# Fitting a helical minibinder to PqqD

The target is PqqD from Pseudomonadota, a peptide chaperone in pyrroloquinoline quinone biosynthesis.

Target sequence: MTSPTLPTPEHRYVINPLFLFRWEASQNAHVLLYPEGVVKLNASAASILKLCNGTYNVTQMVDHLSERYDGSPRELIGQSLIKFLEAADAKGWINAVA

Starting 80-residue minibinder: MVEELRRLERAVKRIFRPIWRGLLRAIRRLERSMEREGATPESERTLENLYRLAYVIQSTNSAILSEIRRARRRAEAAAQ

The two are predicted to dock like this:
Amino acid sequence: MTSPTLPTPEHRYVINPLFLFRWEASQNAHVLLYPEGVVKLNASAASILKLCNGTYNVTQMVDHLSERYDGSPRELIGQSLIKFLEAADAKGWINAVA
Amino acid sequence: MVEELRRLERAVKRIFRPIWRGLLRAIRRLERSMEREGATPESERTLENLYRLAYVIQSTNSAILSEIRRARRRAEAAAQ
């Protein structure tokens, strides 16, 4: 684990390959399934994790989320995204990639 | 006893991790094939069975680790 750093606009993320991200009908939610457990995700977390496929940097994620949540200020969406990415990285759910 | 249980916990993790990785690789390979070539009732059924297997593996691994951790906590308490 590297020291915690805030996501930068150029960072891209992938879901940790040990996690299976999928919709779980029995929980009416997306989940992260891994060998030791299951994490139930709220709608916002799921929306962000759908973008964690190595394609989008943080700026591009804000763009996609702003389009989806067009009633929210872009700055607020960006702050929430950065907070989520930092927490998810710390929990080992996602990894930063070049 | 505490140290023995710690070693067992590590051994279980070491066993289940490659099994899990292998299963996820199989799932992802099938998903890519279905996306590229189109899904069929057979491929959809296979994928559902692989997901079900993933839940079985996760629940088994979790149950084993839970019991080892419980035993370790008791051994720690007895050593106080």

The site consists of target strands carrying L20, R22, E24, L33 and Y34, with adjoining loops at P17–F19 and P35–E36. Two binder helices lie against it.

All structures here are computed, and every binding outcome is a prediction from the modeled interface, not a measurement. Mutations are always in the binder, and each mutant is compared with the template, the best design so far.

## The two contacting helices

What follows from R25->D with Y51->L? Binder R25 has no steady contact, while Y51 rests on target L20 and R22. Predicted affinity increases, and this mutant becomes the template. D25 also stays clear, and L51 keeps only target R22. Helix 1 gains contacts with target P17 and L20, though binder K13 loses its salt bridge to target E36. The smaller leucine may let the helices settle differently, but neither mutation is tested alone.

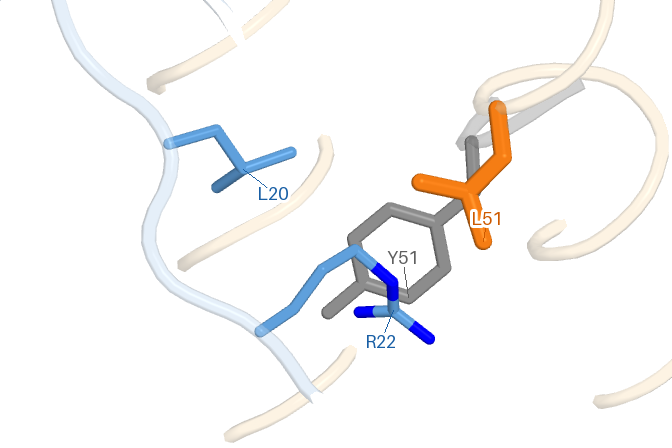
Y51->L beside target L20 and R22, with the old side chain gray, the new one orange and target residues blue. Each close-up shows one of several predicted models, with close polar atoms joined by dashes; the discussion ignores those that don't recur across predictions.

How do R17->W, W20->R and A54->G fare together? Binder R17 touches target L18, and A54 grazes target L33. W20 lies against target L18, L33, Y34 and P35 and hydrogen-bonds to the L18 backbone. The mutant scores far below the template, with no reliable binding pose. Charge on that largely nonpolar patch is a plausible cause, though glycine can also destabilize a helix.

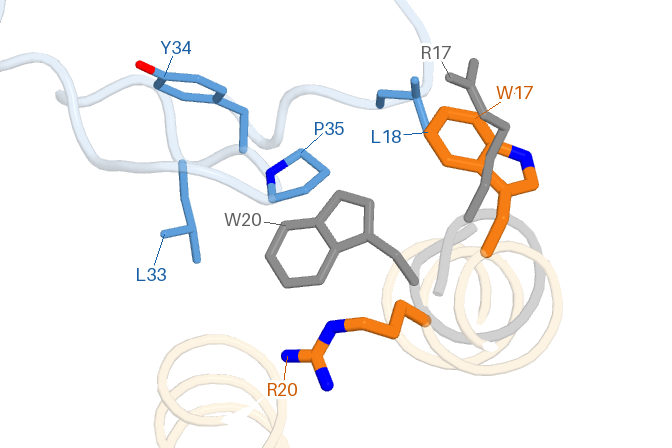
W20->R and R17->W, laid onto the template's pose near target L18, L33, Y34 and P35.

What does R21->K do, where the arginine leans on target P17 and L18? Predicted affinity holds steady, and the template stays. Lysine keeps only L18, suggesting that the P17 contact adds little.

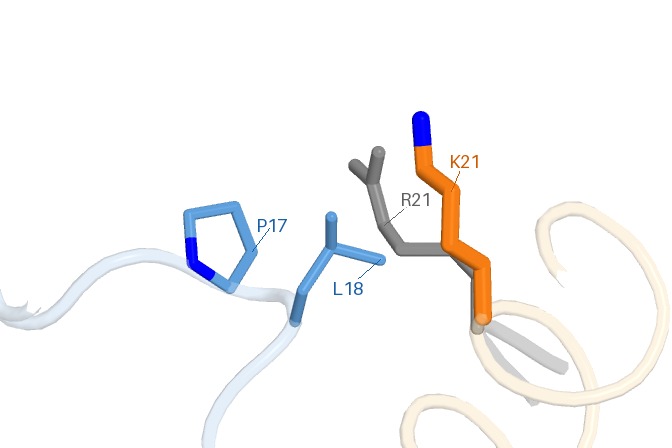
R21->K beside target P17 and L18.

## Around the target's P35–E36 loop

What happens with R28->N and N61->R? Binder R28 hydrogen-bonds to the target backbone at P17 and F19, and N61 does so at P35. The mutant scores level with the template and is set aside. N28 merely brushes target L20, while R61 touches target P35 and forms a salt bridge with E36. Binder Q58 gains backbone hydrogen bonds to target Y34 and G37 but loses some packing, and binder Y55 releases target E24. Gains and losses may cancel.

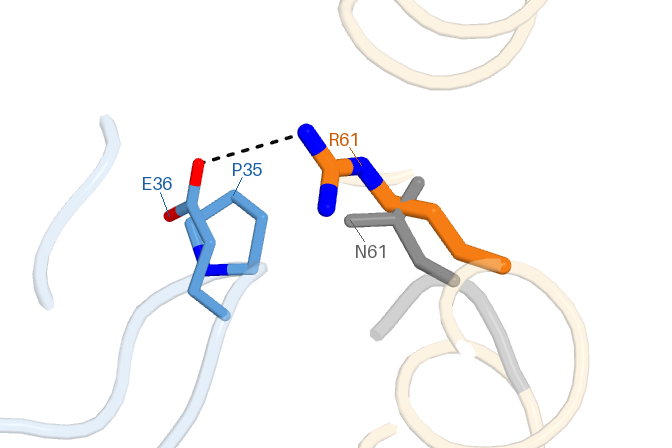
N61->R beside target P35 and E36.

And N61->H alone, replacing that hydrogen-bond partner of target P35? Predicted affinity is essentially unchanged, so the template stays. Histidine rests against the proline, apparently a fair exchange for the bond.

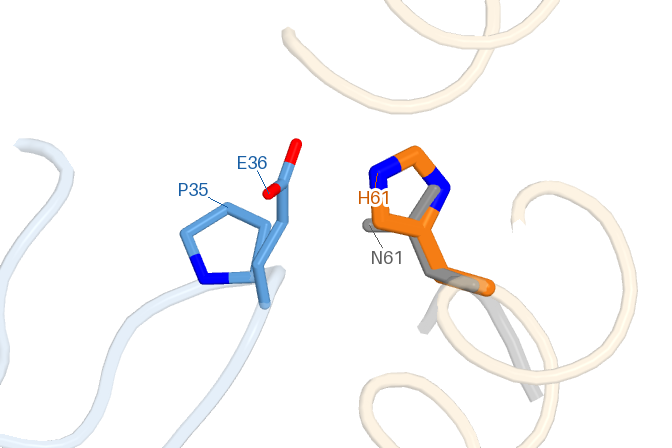
N61->H beside target P35 and E36.

How does Q58->R compare, where the glutamine contacts target L33, P35, E36 and G37? It scores about even and is not kept. Arginine adds target Y34 and V38 but leaves E36, and binder N61 loses its hydrogen bond. A wider reach need not improve an interface.

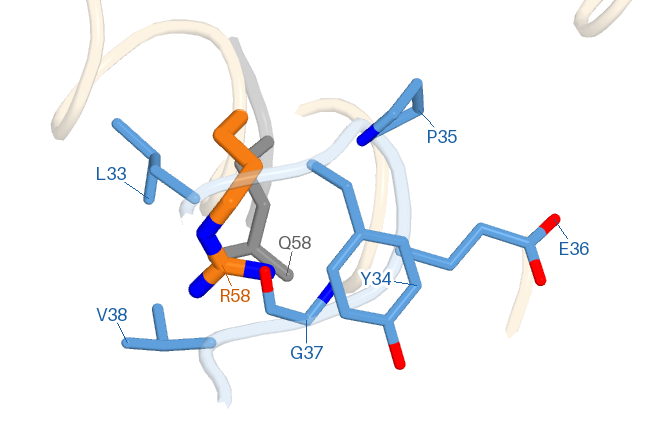
Q58->R along target L33 through V38.

What about E31->Q, N61->F and L65->F? Binder E31 forms a salt bridge with target R22, N61 bonds to target P35, and L65 touches target E36. Predicted affinity decreases. Q31 has no steady partner, F61 rests on P35, and F65 hardly reaches E36. Binder R69 also loses its salt bridge to E36. The lost charge pairs may explain the drop, though no single mutation can be blamed.

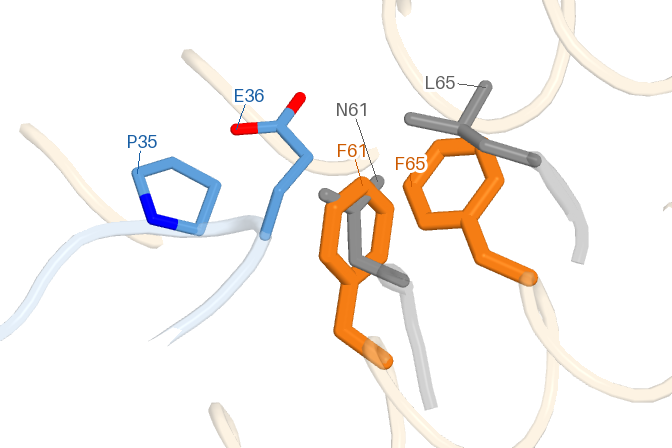
N61->F and L65->F near target P35 and E36.

## The surface around target L33

What comes of R17->H with W20->D? Both original residues touch target L18, and the tryptophan also covers target L33, Y34 and P35. Predicted affinity decreases sharply, and the model finds no dependable pose. Aspartate is short and costly to bury, making position 20 the likelier cause, although position 17 changes too.

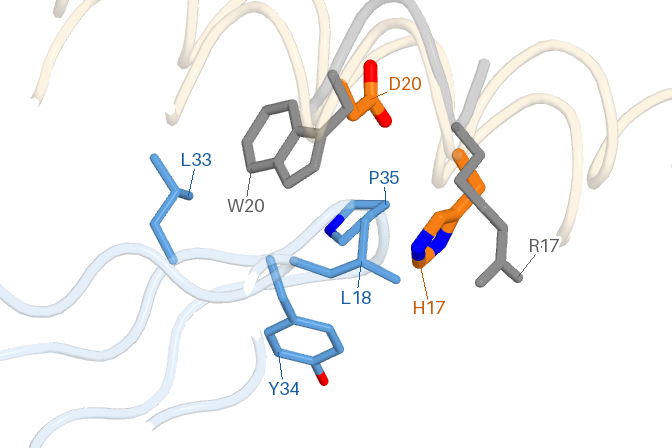
W20->D and R17->H, laid onto the template's pose near target L18, L33, Y34 and P35.

What does W20->F do by itself on that same patch? It scores above the template and replaces it. Phenylalanine keeps target L33, Y34 and P35 but gives up L18, hydrogen bond included. Binder R21 also leaves L18. The bond is evidently dispensable, and the smaller, wholly nonpolar ring may fit more comfortably.

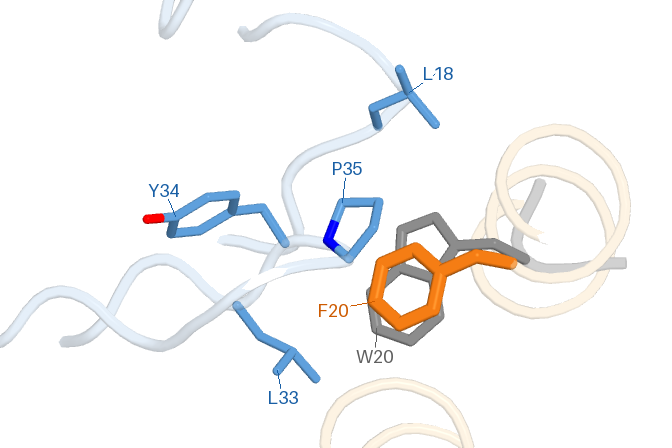
W20->F beside target L18, L33, Y34 and P35.

How do Q58->W and L65->Y fare? Binder Q58 lies along target L33 and P35–G37, with L65 against target E36. The mutant scores far below the template and has no convincing pose. Flexible arginine is tolerated at 58, so rigid, bulky rings may crowd this loop, but their separate effects are unknown.

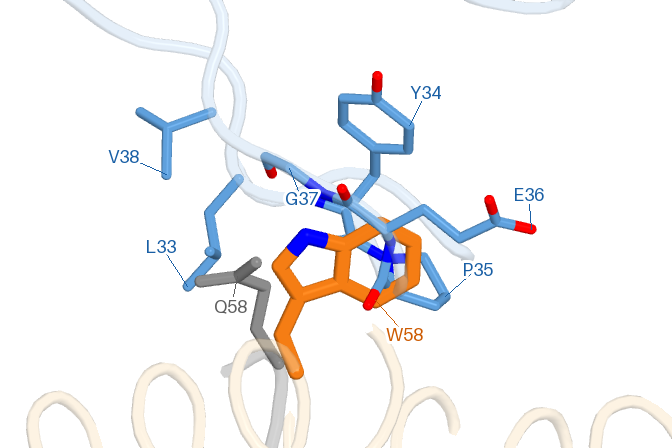
Q58->W, laid onto the template's pose along target L33 through V38.

What is the effect of Y55->L? The tyrosine hydrogen-bonds to target E24 and lies against target L33 and V38. Predicted affinity decreases steeply. Leucine retains only L33, lacking both the hydroxyl and the ring's reach. Since R28->N with N61->R loses the E24 bond without a net penalty, the ring's packing probably matters too.

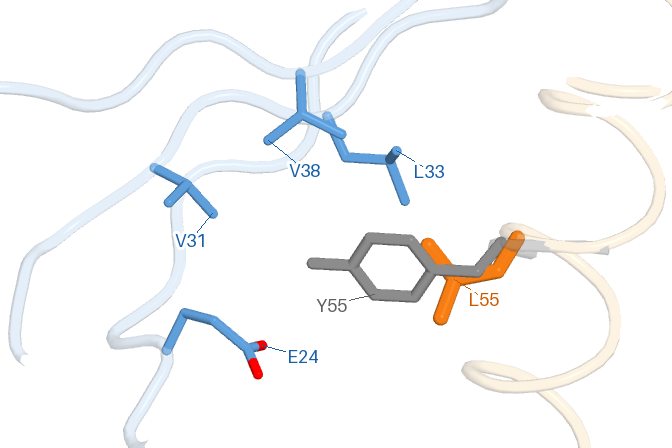
Y55->L among target E24, V31, L33 and V38.

## Helix 1 and the target's P17–L20 stretch

What happens with G22->R, L24->A and A26->E? Binder G22 and A26 have no steady contacts, while L24 touches target L18, F19 and L20. Predicted affinity increases, giving a new template. Binder R22 and E26 stay off the target, and A24 touches only target L20. Binder R17 gains target P35 and a salt bridge to E36, and R21 regains target L18, while binder S62 and R69 lose their bonds to E36. Alanine may let helix 1 sit closer, and the other mutations may stabilize it, but the credit cannot be divided.

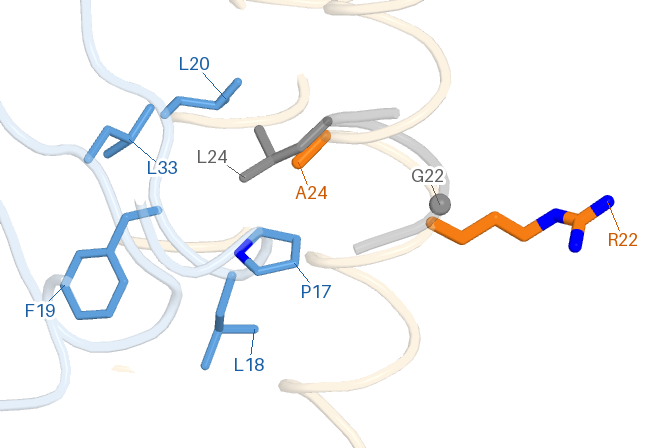
L24->A and G22->R, shown with target P17 through L20 and L33.

What does R28->M do? The arginine hydrogen-bonds to the target backbone at P17 and F19 and touches target P17 and L20. This mutant scores below the template. Methionine keeps L20, but its side chain cannot donate hydrogen bonds, the likely cost. The earlier R28->N also loses these bonds, but may be compensated by its partner, N61->R.

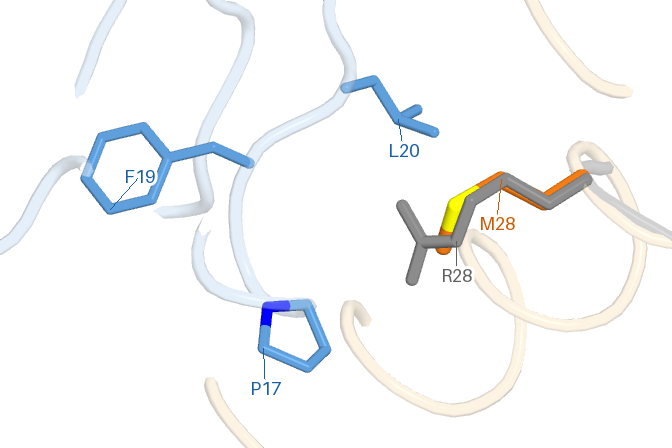
R28->M beside target P17, F19 and L20.

How do R17->N, A24->M and L51->D combine? Binder R17 touches target L18 and P35 and pairs with E36, A24 meets target L20, and L51 meets target R22. Predicted affinity decreases greatly, with no trustworthy pose. A lost salt bridge, added bulk at 24 and lost packing at 51 could each contribute, even with aspartate near an arginine.

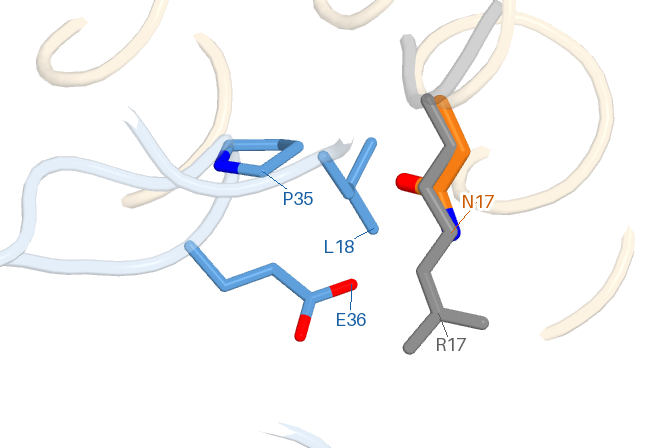
R17->N, laid onto the template's pose near target L18, P35 and E36.

What follows from F20->R with N61->T? Binder F20 now covers target L20, L33, Y34 and P35, and N61 bonds to the P35 backbone. The mutant lands far below the template, and its pose is uncertain. Position 61 accepts histidine, so suspicion falls mainly on the charge at 20, although threonine is untested alone.

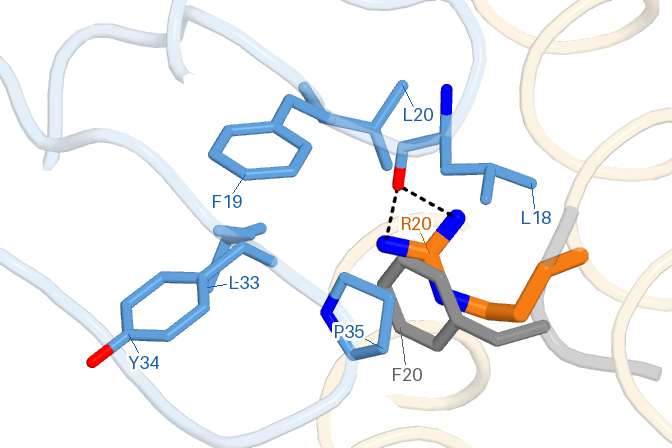
F20->R with target L18 through L20 and L33 through P35.

What about A24->V, where the alanine touches target L20? Predicted affinity decreases. Valine touches the same residue, so the contacts do not explain the change. Its branched side chain may be too bulky here, or less suited to a helix.

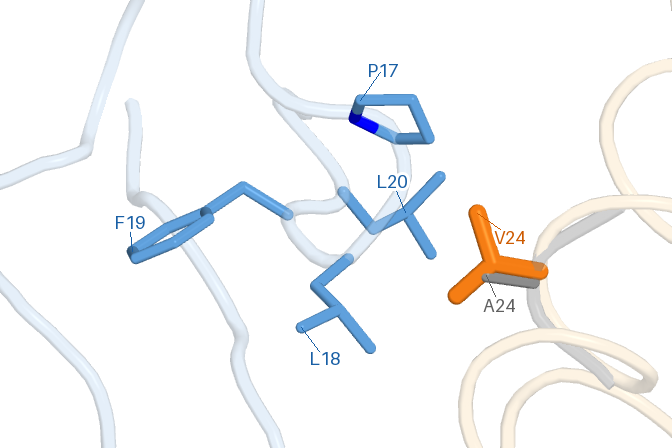
A24->V beside target P17 through L20.

## What this target wants

The best design carries W20->F, G22->R, L24->A, R25->D, A26->E and Y51->L. It scores far above the start, with a confidently predicted interface.

Final sequence: MVEELRRLERAVKRIFRPIFRRLADEIRRLERSMEREGATPESERTLENLLRLAYVIQSTNSAILSEIRRARRRAEAAAQ

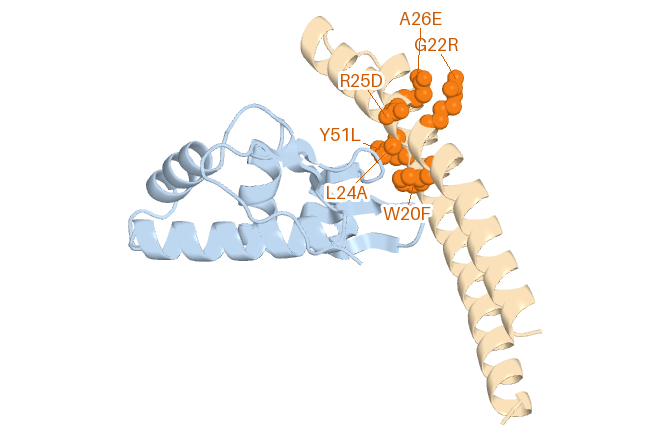
The final complex, with the target pale blue, the binder pale orange and side chains that differ from the start as orange spheres.

The predictions favor an aromatic core on the binder: phenylalanine at 20 over target L20, L33, Y34 and P35, and tyrosine at 55 spanning target L33, V38 and E24. Beside it they favor small alanine at 24, and arginine at 28 to bond with the target backbone.

With less direct evidence, they support leucine at 51 and complementary charges, with binder R17 opposite target E36 and binder E31 opposite target R22. Lysine is tolerated at 21, arginine at 58 and histidine at 61.

They disfavor leucine at 55, methionine at 28 and valine at 24. Charge at 20 and aromatic rings at 58 or 65 also look best avoided, though these appear only alongside other mutations.